Substitutions in an antibody Fv modelled against a DUF2442 domain-containing protein

The target was a DUF2442 domain-containing protein from the Terrabacteria group, represented by this sequence: MIPKLFQVKPLEGYRLLLEYSNGEKRILDTSYWLEKPMYQELKNVTLFNTVKISGITVMWVNGQDIAPDDLYEYSLPVAVSVII

The starting binder was this antibody Fv: VH: EVKLHQSGAELVNPGASVKISCKAPGYIFNSYSIEWVKQRPGHGLEWIGEILPALGETNYNEKFKDKATFTADTSSNTAYMQLSSLTSDDSAVYYCAKSPLNYWGQGTTVTVSS VL: DIELTQSPSSMYASLGERVTITCKASQDIDYGINWFQQKPGKSPKTLIYHSDELQDGVPSRFSGSGSGQDYSLIISSLEFEDMGIYYCLQSYDDPKTFGGGTKLELK

Here is the predicted structure of the unmutated complex.
């Protein structure tokens, strides 16, 4: 069963700390999305830091979001992401 | 089955410090926080705060920021809470738990002598 | 700090009875509530997280509901093993806070 996204926190370097309902925390590097034209606005750190939970995913104040499956699939356990 | 194991009961003098340990399976230290909770006899539960061992990040309830200090040793998969300047109000059972408070240690009773 | 008010503070109920315990928050907490059971001399055991999601290994007679400020824990048919103290917890805003507890006793 895939856990539900519960919390999000922006980190330095355009990363997201994701907390799931089972308590698992993962880090998503958003570089993949920021290279896409539709996500270019998120390179503004002030805008990037507006991220919050919206339903089962995250959303920024400009209305942009990321697919919920992509959040889990492309994120890494915190311990693994610290090595990078 | 997840098991968290805490250090044994403590009887301590007022003004002293005590350090409670909480050993957990290694996978918990990779991706989960260890949370600390206080329960006084006949009282409810109070959240003291948490540590995310993988990052070394702590988050304290403001009420306890001058009382409790969290550390973790990822090589031994053990989290610690130190309680300082003990008074009778610190006599309680203290629990560690895996986030989101769904697996709990057995509790450590701290008794501050009068 | 967000205050949680549990009702009732204690109650008696019969085997097979439907039991409802409520938790009212001092502000909207957007489903950020958990429910715990604690038996005498034991550590707390999580029953429900995120308002209505059943923890693995918890019997299906337990359920949660609610939104905004008002949340409930429901035991559809009380069993002897369900005696104990029940707490709600909000994790919506720091510090995390617990309700005062509801003691459930067999009539």
């Amino acid at each position: 069963m895939i856990p539900k996204l519960f919390q999000v926190k922006p980190l330095e370097g355009y990363r997201l700390l994701l907390e799931y309902s089972n308590g698992e925390k993962r880090i998503l590097d958003t570089s993949y999305w920021l290279e896409k034209p539709m996500y270019q606005e998120l390179k503004n750190v002030t805008l990037f830091n507006t991220v919050k939970i919206s339903g089962i995913t995250v959303m920024w104040v400009n209305g942009q979001d990321i697919a919920p499956d992509d959040l889990y699939e492309y994120s890494l356990p915190v311990a693994v992401s610290v090595i990078i | 089955e997840v098991k968290l194991h805490q250090s044994g009961a403590e009887l301590v003098n007022p003004g002293a410090s005590v350090k409670i340990s909480c050993k957990a399976p290694g996978y918990i230290f990779n991706s989960y926080s260890i949370e600390w909770v206080k329960q006084r006899p006949g009282h409810g539960l109070e959240w003291i705060g948490e540590i995310l061992p993988a990052l070394g990040e702590t988050n304290y309830n403001e009420k306890f920021k001058d009382k409790a200090t969290f550390t973790a040793d990822t090589s031994s998969n053990t989290a610690y809470m130190q309680l300082s300047s003990l008074t009778s109000d610190d006599s309680a059972v203290y629990y560690c738990a895996k986030s989101p408070l769904n697996y709990w240690g057995q509790g450590t009773t701290v008794t501050v002598s009068s | 700090d967000i205050e949680l008010t549990q009702s009732p503070s204690s109650m008696y109920a019969s085997l097979g009875e439907r039991v409802t315990i409520t938790c009212k928050a001092s502000q909207d907490i957007d489903y950020g509530i958990n429910w715990f059971q604690q038996k005498p001399g034991k550590s707390p055991k999580t029953l429900i997280y995120h308002s209505d999601e059943l923890q693995d290994g918890v019997p299906s007679r337990f359920s949660g509901s609610g939104s905004g400020q008002d949340y409930s824990l429901i035991i559809s048919s009380l069993e002897f093993e369900d005696m104990g103290i029940y707490y709600c917890l909000q994790s919506y805003d720091d510090p995390k806070t617990f309700g005062g507890g509801t003691k459930l006793e067999l009539k």

Residues are numbered sequentially along each chain, and binder residues are marked VH or VL. In the starting model, the VH loops met target Asn22 to Lys25, where a loop runs into a strand, and a helical patch of target Val78, Ala79 and Val82. VL lay against target Lys4 and Phe6. All structures and outcomes came from computing and comparing predicted interfaces, and none was measured. Each trial altered the best design so far, called the incumbent.

Trial 1 made the substitution VH Ser99→Ile in CDR-H3, where the serine hydrogen-bonded to the backbone of target Gly23. Carrying it, the Fv was predicted to be a weaker binder than the incumbent. The variant could not be placed reliably on the target, but isoleucine lacks a hydroxyl and its branched bulk may fit poorly so close to the target backbone.

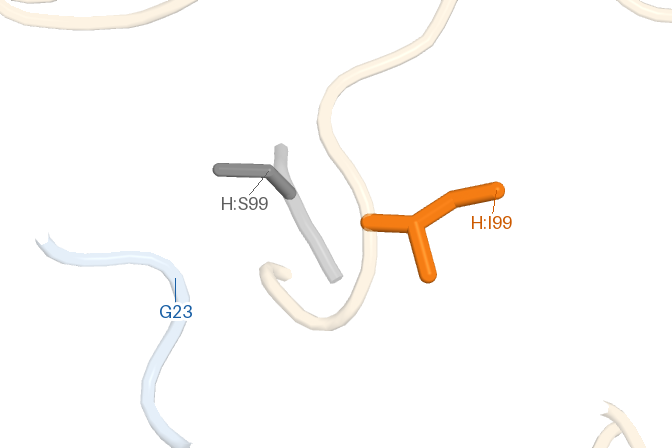
VH Ser99→Ile is shown beside target Gly23, with the old side chain in gray, the new one in orange and the target in blue. In every panel, a dashed line is a polar contact in that particular model; only those that persist from model to model count as bonds in the text.

Trial 2 tested VH Tyr32→Lys in CDR-H1, replacing a ring that rested on target Gly23 and Glu24. The computed consequence was weakened binding. No dependable pose emerged, so it is only an inference that a flexible, charged chain covers this stretch less well than a flat ring.

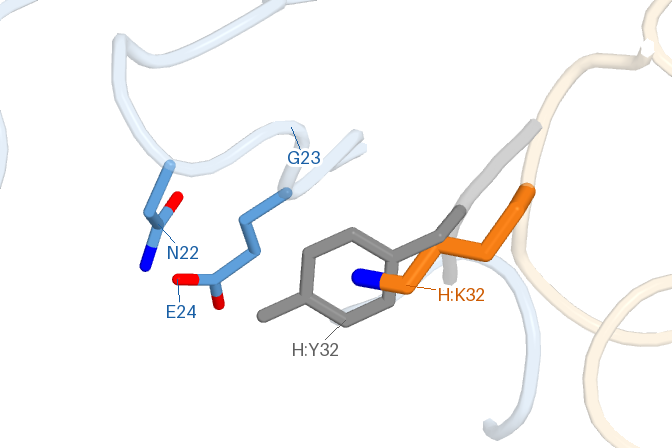
VH Tyr32→Lys is shown with target Asn22, Gly23 and Glu24.

Trial 3 introduced VH Ser31→Gly in CDR-H1, at a residue whose backbone hydrogen-bonded to that of target Lys25. The change did not appreciably alter predicted affinity, and the incumbent stayed. Glycine only grazed target Lys25, which suggests that neither the serine side chain nor a close contact here was essential.

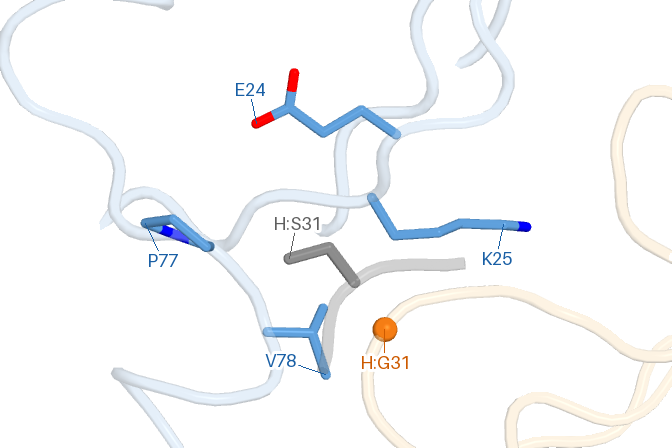
VH Ser31→Gly appears with target Glu24, Lys25, Pro77 and Val78.

Trial 4 combined VH Asn30→Gln and Ser31→Glu in CDR-H1 with VH Leu52→Ser in CDR-H2. The first two positions made backbone hydrogen bonds to target Ala79 and Lys25, respectively, and the leucine leaned on target Lys25. Modelled binding was on par with that of the incumbent, which was retained. The variant's pose was too uncertain to show whether the substitutions were each neutral or offset one another.

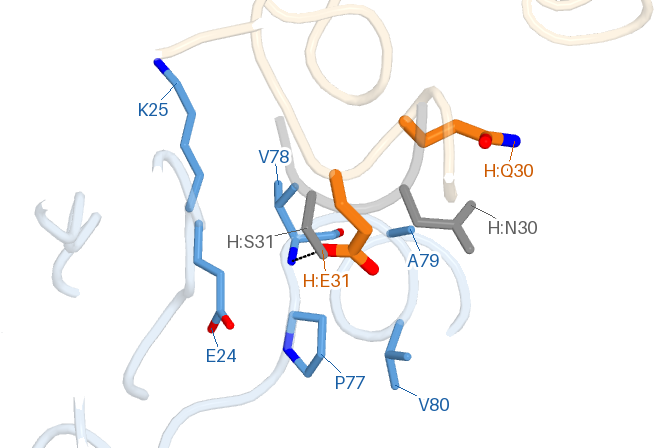
VH Ser31→Glu and Asn30→Gln are drawn with target Glu24, Lys25 and Pro77 to Val80.

Trial 5 made VL Ser91→Leu in CDR-L3, where the serine sat against target Phe6. With leucine in place, the Fv was predicted to outbind the incumbent and so replaced it. The leucine only brushed target Phe6 and Gln7, and VL His50 lost its contact with target Lys4. A nonpolar side chain may suit the surroundings of the phenyl ring, although these sparse contacts do not explain the gain.

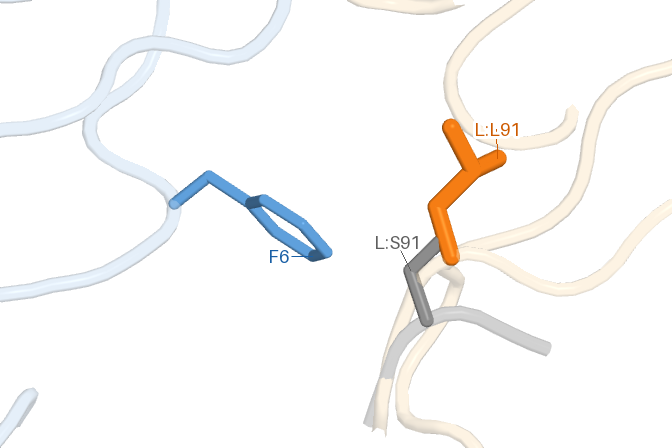
VL Ser91→Leu is shown next to target Phe6.

Trial 6 tested VH Asn30→Leu, at the CDR-H1 residue that lay against target Ala79 and shared a backbone hydrogen bond with it. Next to the incumbent, this variant was expected to bind worse. Leucine made only glancing contact with target Val78 and Ala79. Elsewhere, VH Leu52 gained contact with target Val78, while VL Tyr92 lost a backbone hydrogen bond to target Gln7. The lost hydrogen bonds may have outweighed the added packing.

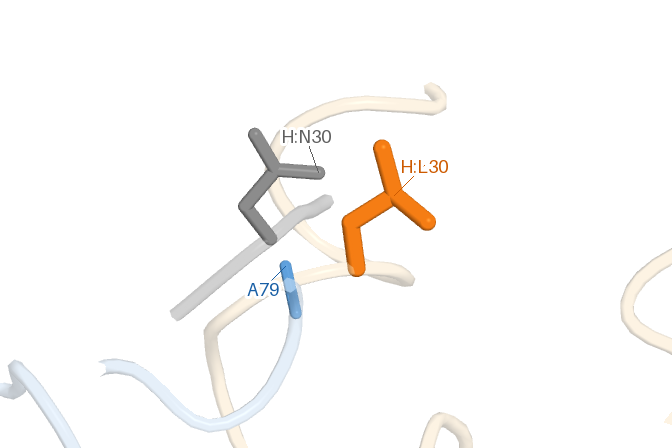
VH Asn30→Leu is shown beside target Ala79.

Trial 7 made VH Asn30→Thr at the same contact with target Ala79. Carrying threonine, the Fv was modelled as a weaker binder than the incumbent. Its placement was unreliable, so the cause is unclear, though branching close to the main chain could disturb the loop shape that presents the backbone hydrogen bond.

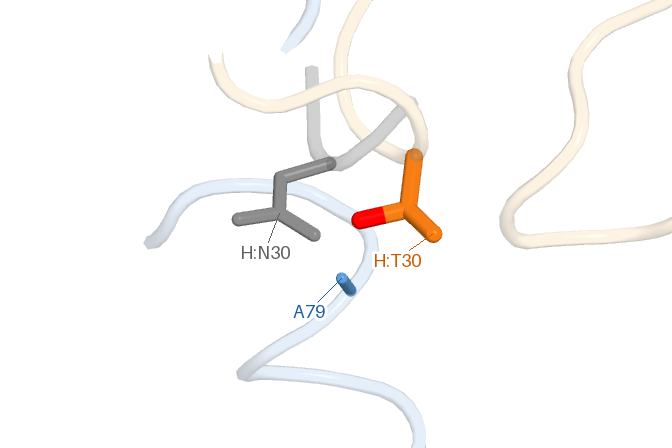
VH Asn30→Thr is shown near target Ala79, with the variant laid onto the earlier design's pose.

Trial 8 introduced VH Leu101→Ile at a CDR-H3 position with no persistent target contact. The predicted consequence was greatly strengthened binding, and the variant became the incumbent. Isoleucine made no lasting contact either, so direct interactions do not account for the result. One possibility is that it steadied the neighbouring VH Ser99 and Pro100, which met the target around Gly23.

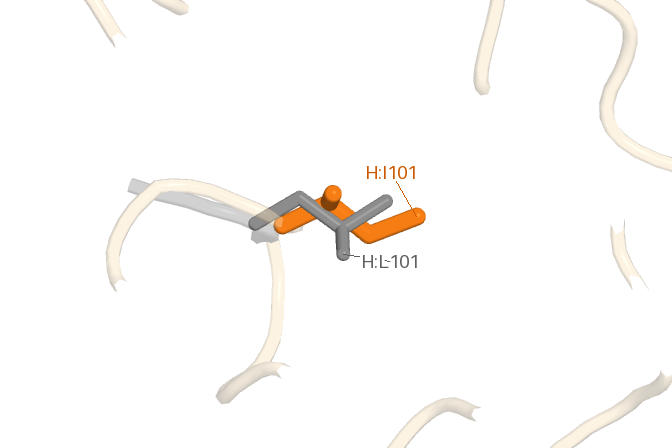
VH Leu101→Ile is shown with no target residue near enough to draw.

Trial 9 applied VH Asn30→Leu to the design now carrying VH Ile101, in which the asparagine still engaged target Ala79. The change left computed affinity about the same and was not adopted. This time leucine kept both the packing and the backbone hydrogen bond. VL Glu53 gained a salt bridge to target Lys4, while VH Glu57 lost one to target Lys9. The contrast with trial 6 suggests that leucine was tolerable when the backbone contact survived.

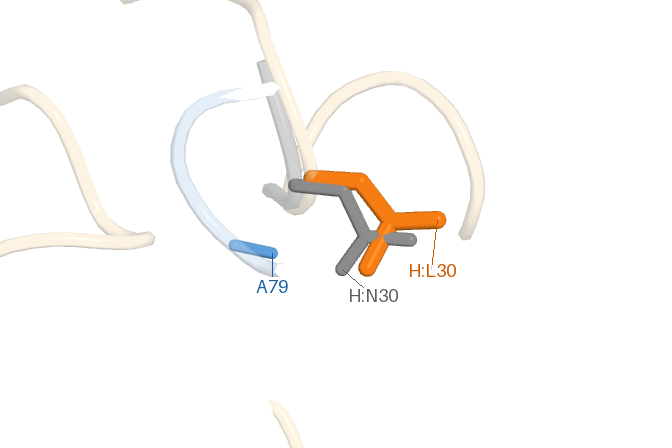
VH Asn30→Leu is drawn with target Ala79.

Trial 10 combined VL Ile33→Leu in CDR-L1 with VL Tyr92→Arg and Asp93→Asn in CDR-L3. Of these, only the tyrosine consistently touched the target, resting on Phe6 and hydrogen-bonding through its backbone to Gln7. Predicted binding was better than that of the incumbent, and all three substitutions were carried forward. Arginine preserved those interactions and added a hydrogen bond to the backbone of target Phe6, while the other two positions still made no steady contact. VL Leu91 also settled against target Phe6, and VH Leu52 against target Leu17. Arginine can pack with its long stem while its tip donates a hydrogen bond, which may have helped, but no substitution was isolated.

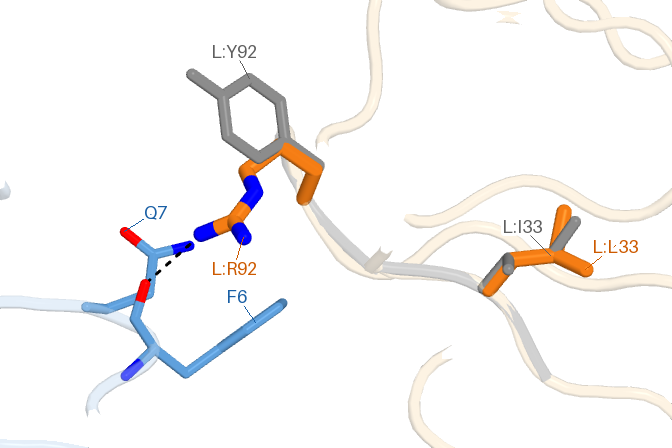
VL Tyr92→Arg and Ile33→Leu appear with target Phe6 and Gln7.

Trial 11 combined VH Tyr32→Thr, VL His50→Ser in CDR-L2 and VL Arg92→Met. The tyrosine had covered target Gly23 and Glu24, the histidine had lain against target Phe6 and Ser21, and the arginine had bonded to target Phe6 and Gln7. With these in place, the Fv appeared in the model to underperform the incumbent by a wide margin. Threonine hydrogen-bonded to the target Gly23 backbone, serine made only faint contacts, and methionine kept the packing on target Phe6 without the hydrogen bonds. VH Glu50 gained a salt bridge to target Lys9 but approached the like-charged target Glu19. VL Leu91 gained a backbone hydrogen bond to target Gln7, while VH contacts with target Lys25, Val78 and Ala79 were lost. Removing two rings may have let the interface shift, although the loss cannot be assigned to one substitution.

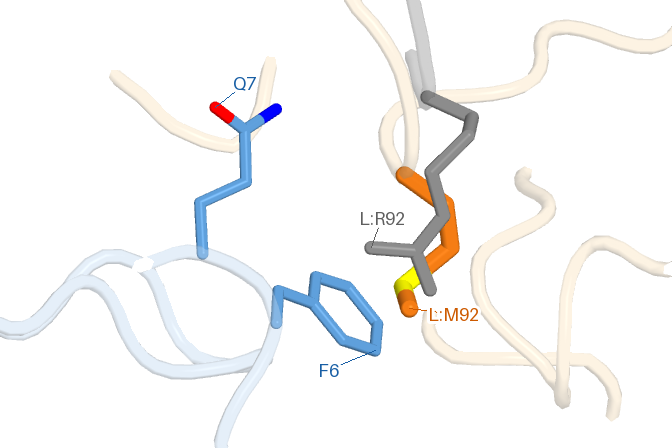
VL Arg92→Met is shown with target Phe6 and Gln7.

Trial 12 brought together VH Glu50→Thr in CDR-H2, VL Tyr49→Arg in the framework and VL Leu91→Ala. The glutamate had formed a salt bridge with target Lys25, the tyrosine had skimmed target Ser21 and Asn22, and the leucine had rested on target Phe6. Next to the incumbent, the variant was predicted to bind far worse. Threonine and alanine made no sustained target contact, and arginine remained peripheral. Losing a charge pair and nonpolar packing together is a plausible cause, though their shares are unknown.

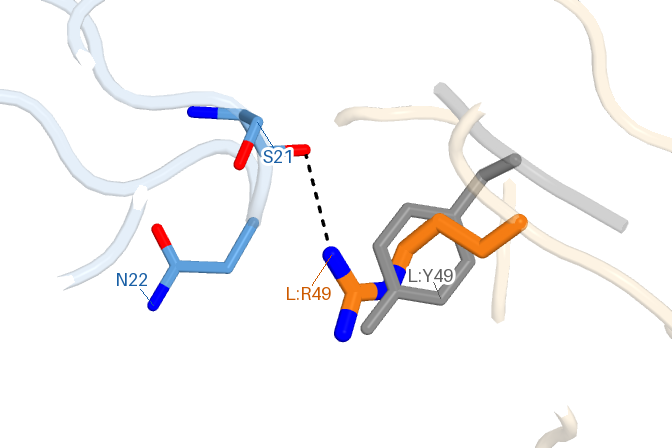
VL Tyr49→Arg is drawn beside target Ser21 and Asn22.

Trial 13 tested VH Glu57→Asp in CDR-H2, where the glutamate formed a salt bridge with target Lys9. Carrying aspartate, the Fv was expected to bind much like the incumbent, which stayed. The salt bridge persisted, suggesting that either length of acidic side chain could reach the flexible lysine.

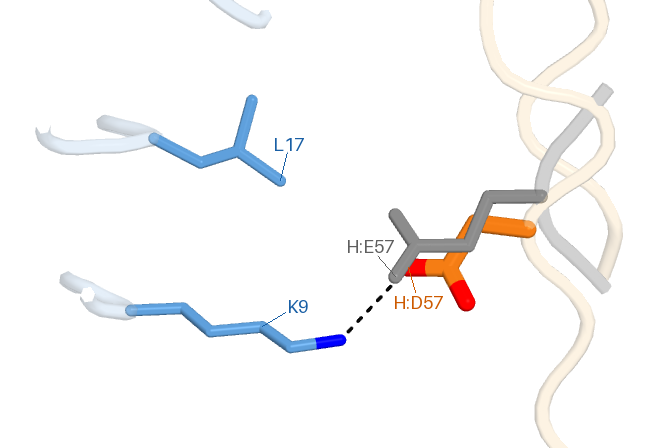
VH Glu57→Asp appears with target Lys9 and Leu17.

Trial 14 combined VH Ser31→Leu, VL Tyr49→Phe and VL His50→Tyr. The serine had shared a backbone hydrogen bond with target Lys25, the tyrosine had lightly met target Ser21 and Asn22, and the histidine had contacted target Phe6 and Ser21. The modelled consequence was greatly weakened binding. Yet leucine kept the backbone bond and added packing against target Glu24 and Pro77. The new tyrosine retained the histidine's contacts and hydrogen-bonded to target Glu19, while phenylalanine still grazed target Ser21. These contacts do not explain the loss, although crowding by the larger side chains is possible.

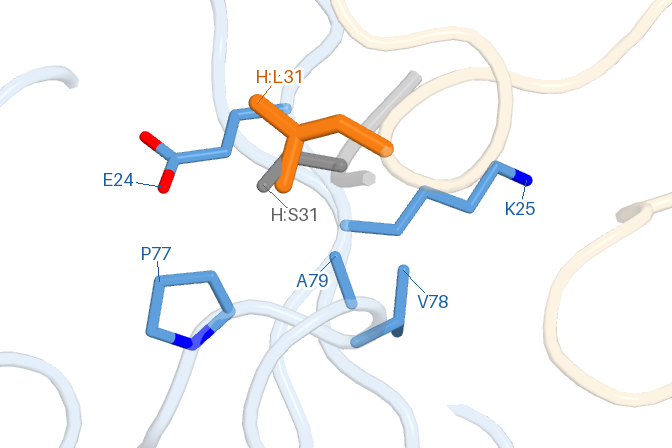
VH Ser31→Leu is shown with target Glu24, Lys25 and Pro77 to Ala79.

Trial 15 made VL Ser51→Ala at a CDR-L2 position without regular target contact. The substitution left predicted affinity essentially unchanged and was not kept. Alanine did not engage the target either, so the hydroxyl probably mattered little.

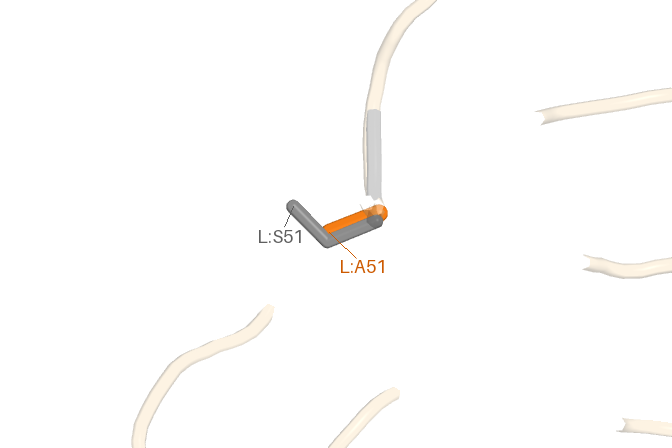
VL Ser51→Ala is shown without target residues, none being close enough to draw.

Trial 16 introduced VH Tyr32→Arg, replacing the ring that lay over target Gly23 and Glu24. Computed binding was worse than that of the incumbent. Arginine nevertheless touched both residues and added a hydrogen bond to the backbone of target Asn22. Together with the lysine of trial 2, this suggests that the position favored an aromatic face over a flexible cation, despite the nearby acidic target Glu24.

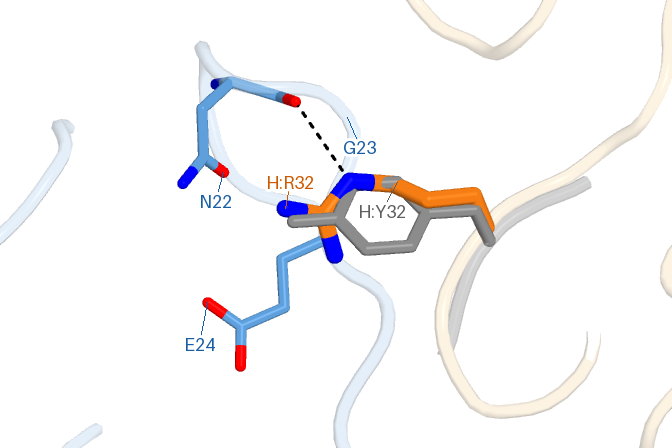
VH Tyr32→Arg is drawn with target Asn22, Gly23 and Glu24.

Trial 17 combined VH Ser33→Thr in CDR-H1 with VH Ala54→Glu and Leu55→Val in CDR-H2. The serine had hydrogen-bonded to target Lys25, the alanine had sat against target Val78 and Ala79, and the leucine against target Ile27 and Val78. With these in place, the Fv was predicted to underperform the incumbent. Threonine touched target Lys25 without the hydrogen bond, glutamate retained only target Ala79, and valine scarcely reached target Val78 and Val82. VH Leu52 also lost its packing on target Leu17, as did VL Leu91 on target Phe6. Placing a charge and a shorter side chain against a nonpolar patch may have loosened the fit, but the effects were not separated.

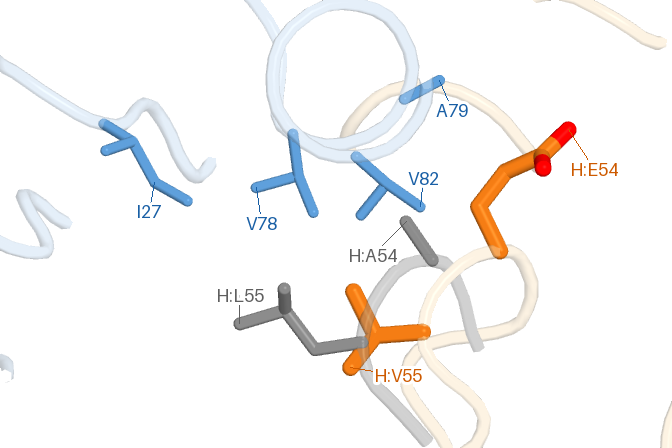
VH Leu55→Val and Ala54→Glu appear with target Ile27, Val78, Ala79 and Val82.

The best design overall was the one from trial 10, carrying VH Leu101→Ile and VL Ile33→Leu, Ser91→Leu, Tyr92→Arg and Asp93→Asn. It was predicted to bind far better than the starting Fv, and its interface was modelled with confidence. Its sequence was: VH: EVKLHQSGAELVNPGASVKISCKAPGYIFNSYSIEWVKQRPGHGLEWIGEILPALGETNYNEKFKDKATFTADTSSNTAYMQLSSLTSDDSAVYYCAKSPINYWGQGTTVTVSS VL: DIELTQSPSSMYASLGERVTITCKASQDIDYGLNWFQQKPGKSPKTLIYHSDELQDGVPSRFSGSGSGQDYSLIISSLEFEDMGIYYCLQLRNDPKTFGGGTKLELK

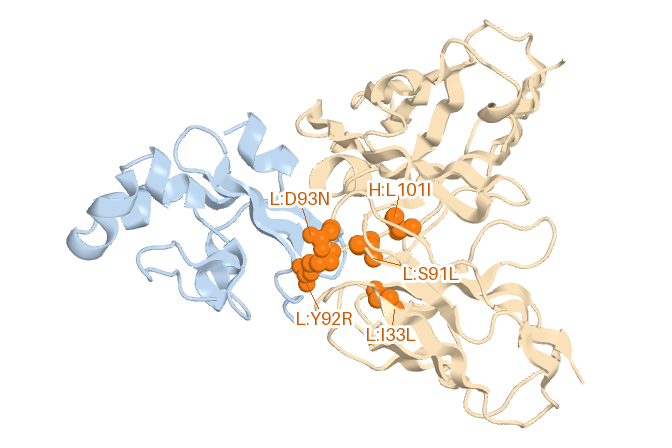
The whole final complex is shown with the target in pale blue, the binder in pale orange and the side chains that differ from the start as orange spheres.

Taken together, the predictions favored a binder that surrounds target Lys25 with an acid at VH 50, a small hydrogen-bonding side chain at VH 33 and leucine at VH 52. They also favored nonpolar residues at VH 54 and 55 against the patch around target Val78. The evidence for these positions came from contacts and combined substitutions, and one combination tolerated serine at VH 52. Along target Asn22 to Glu24, single substitutions supported tyrosine at VH 32 and serine at VH 99, beside further contacts from VH Lys98 and Pro100. Isoleucine was strongly preferred to leucine at VH 101 despite making no steady contact. VH 30 and 31 supplied backbone hydrogen bonds, and either acid served at VH 57 opposite target Lys9.

Around target Phe6, the predictions favored leucine at VL 91 and, on the evidence of combined substitutions, histidine at VL 50 and arginine at VL 92. They disfavored a cation at VH 32, isoleucine at VH 99, threonine at VH 30 and, in one background, leucine at VH 30. They also went against combinations that trimmed side chains around target Phe6 and Lys25, put a charge against the helical patch, or enlarged VH 31 and VL 50 together, even though that enlargement added contacts.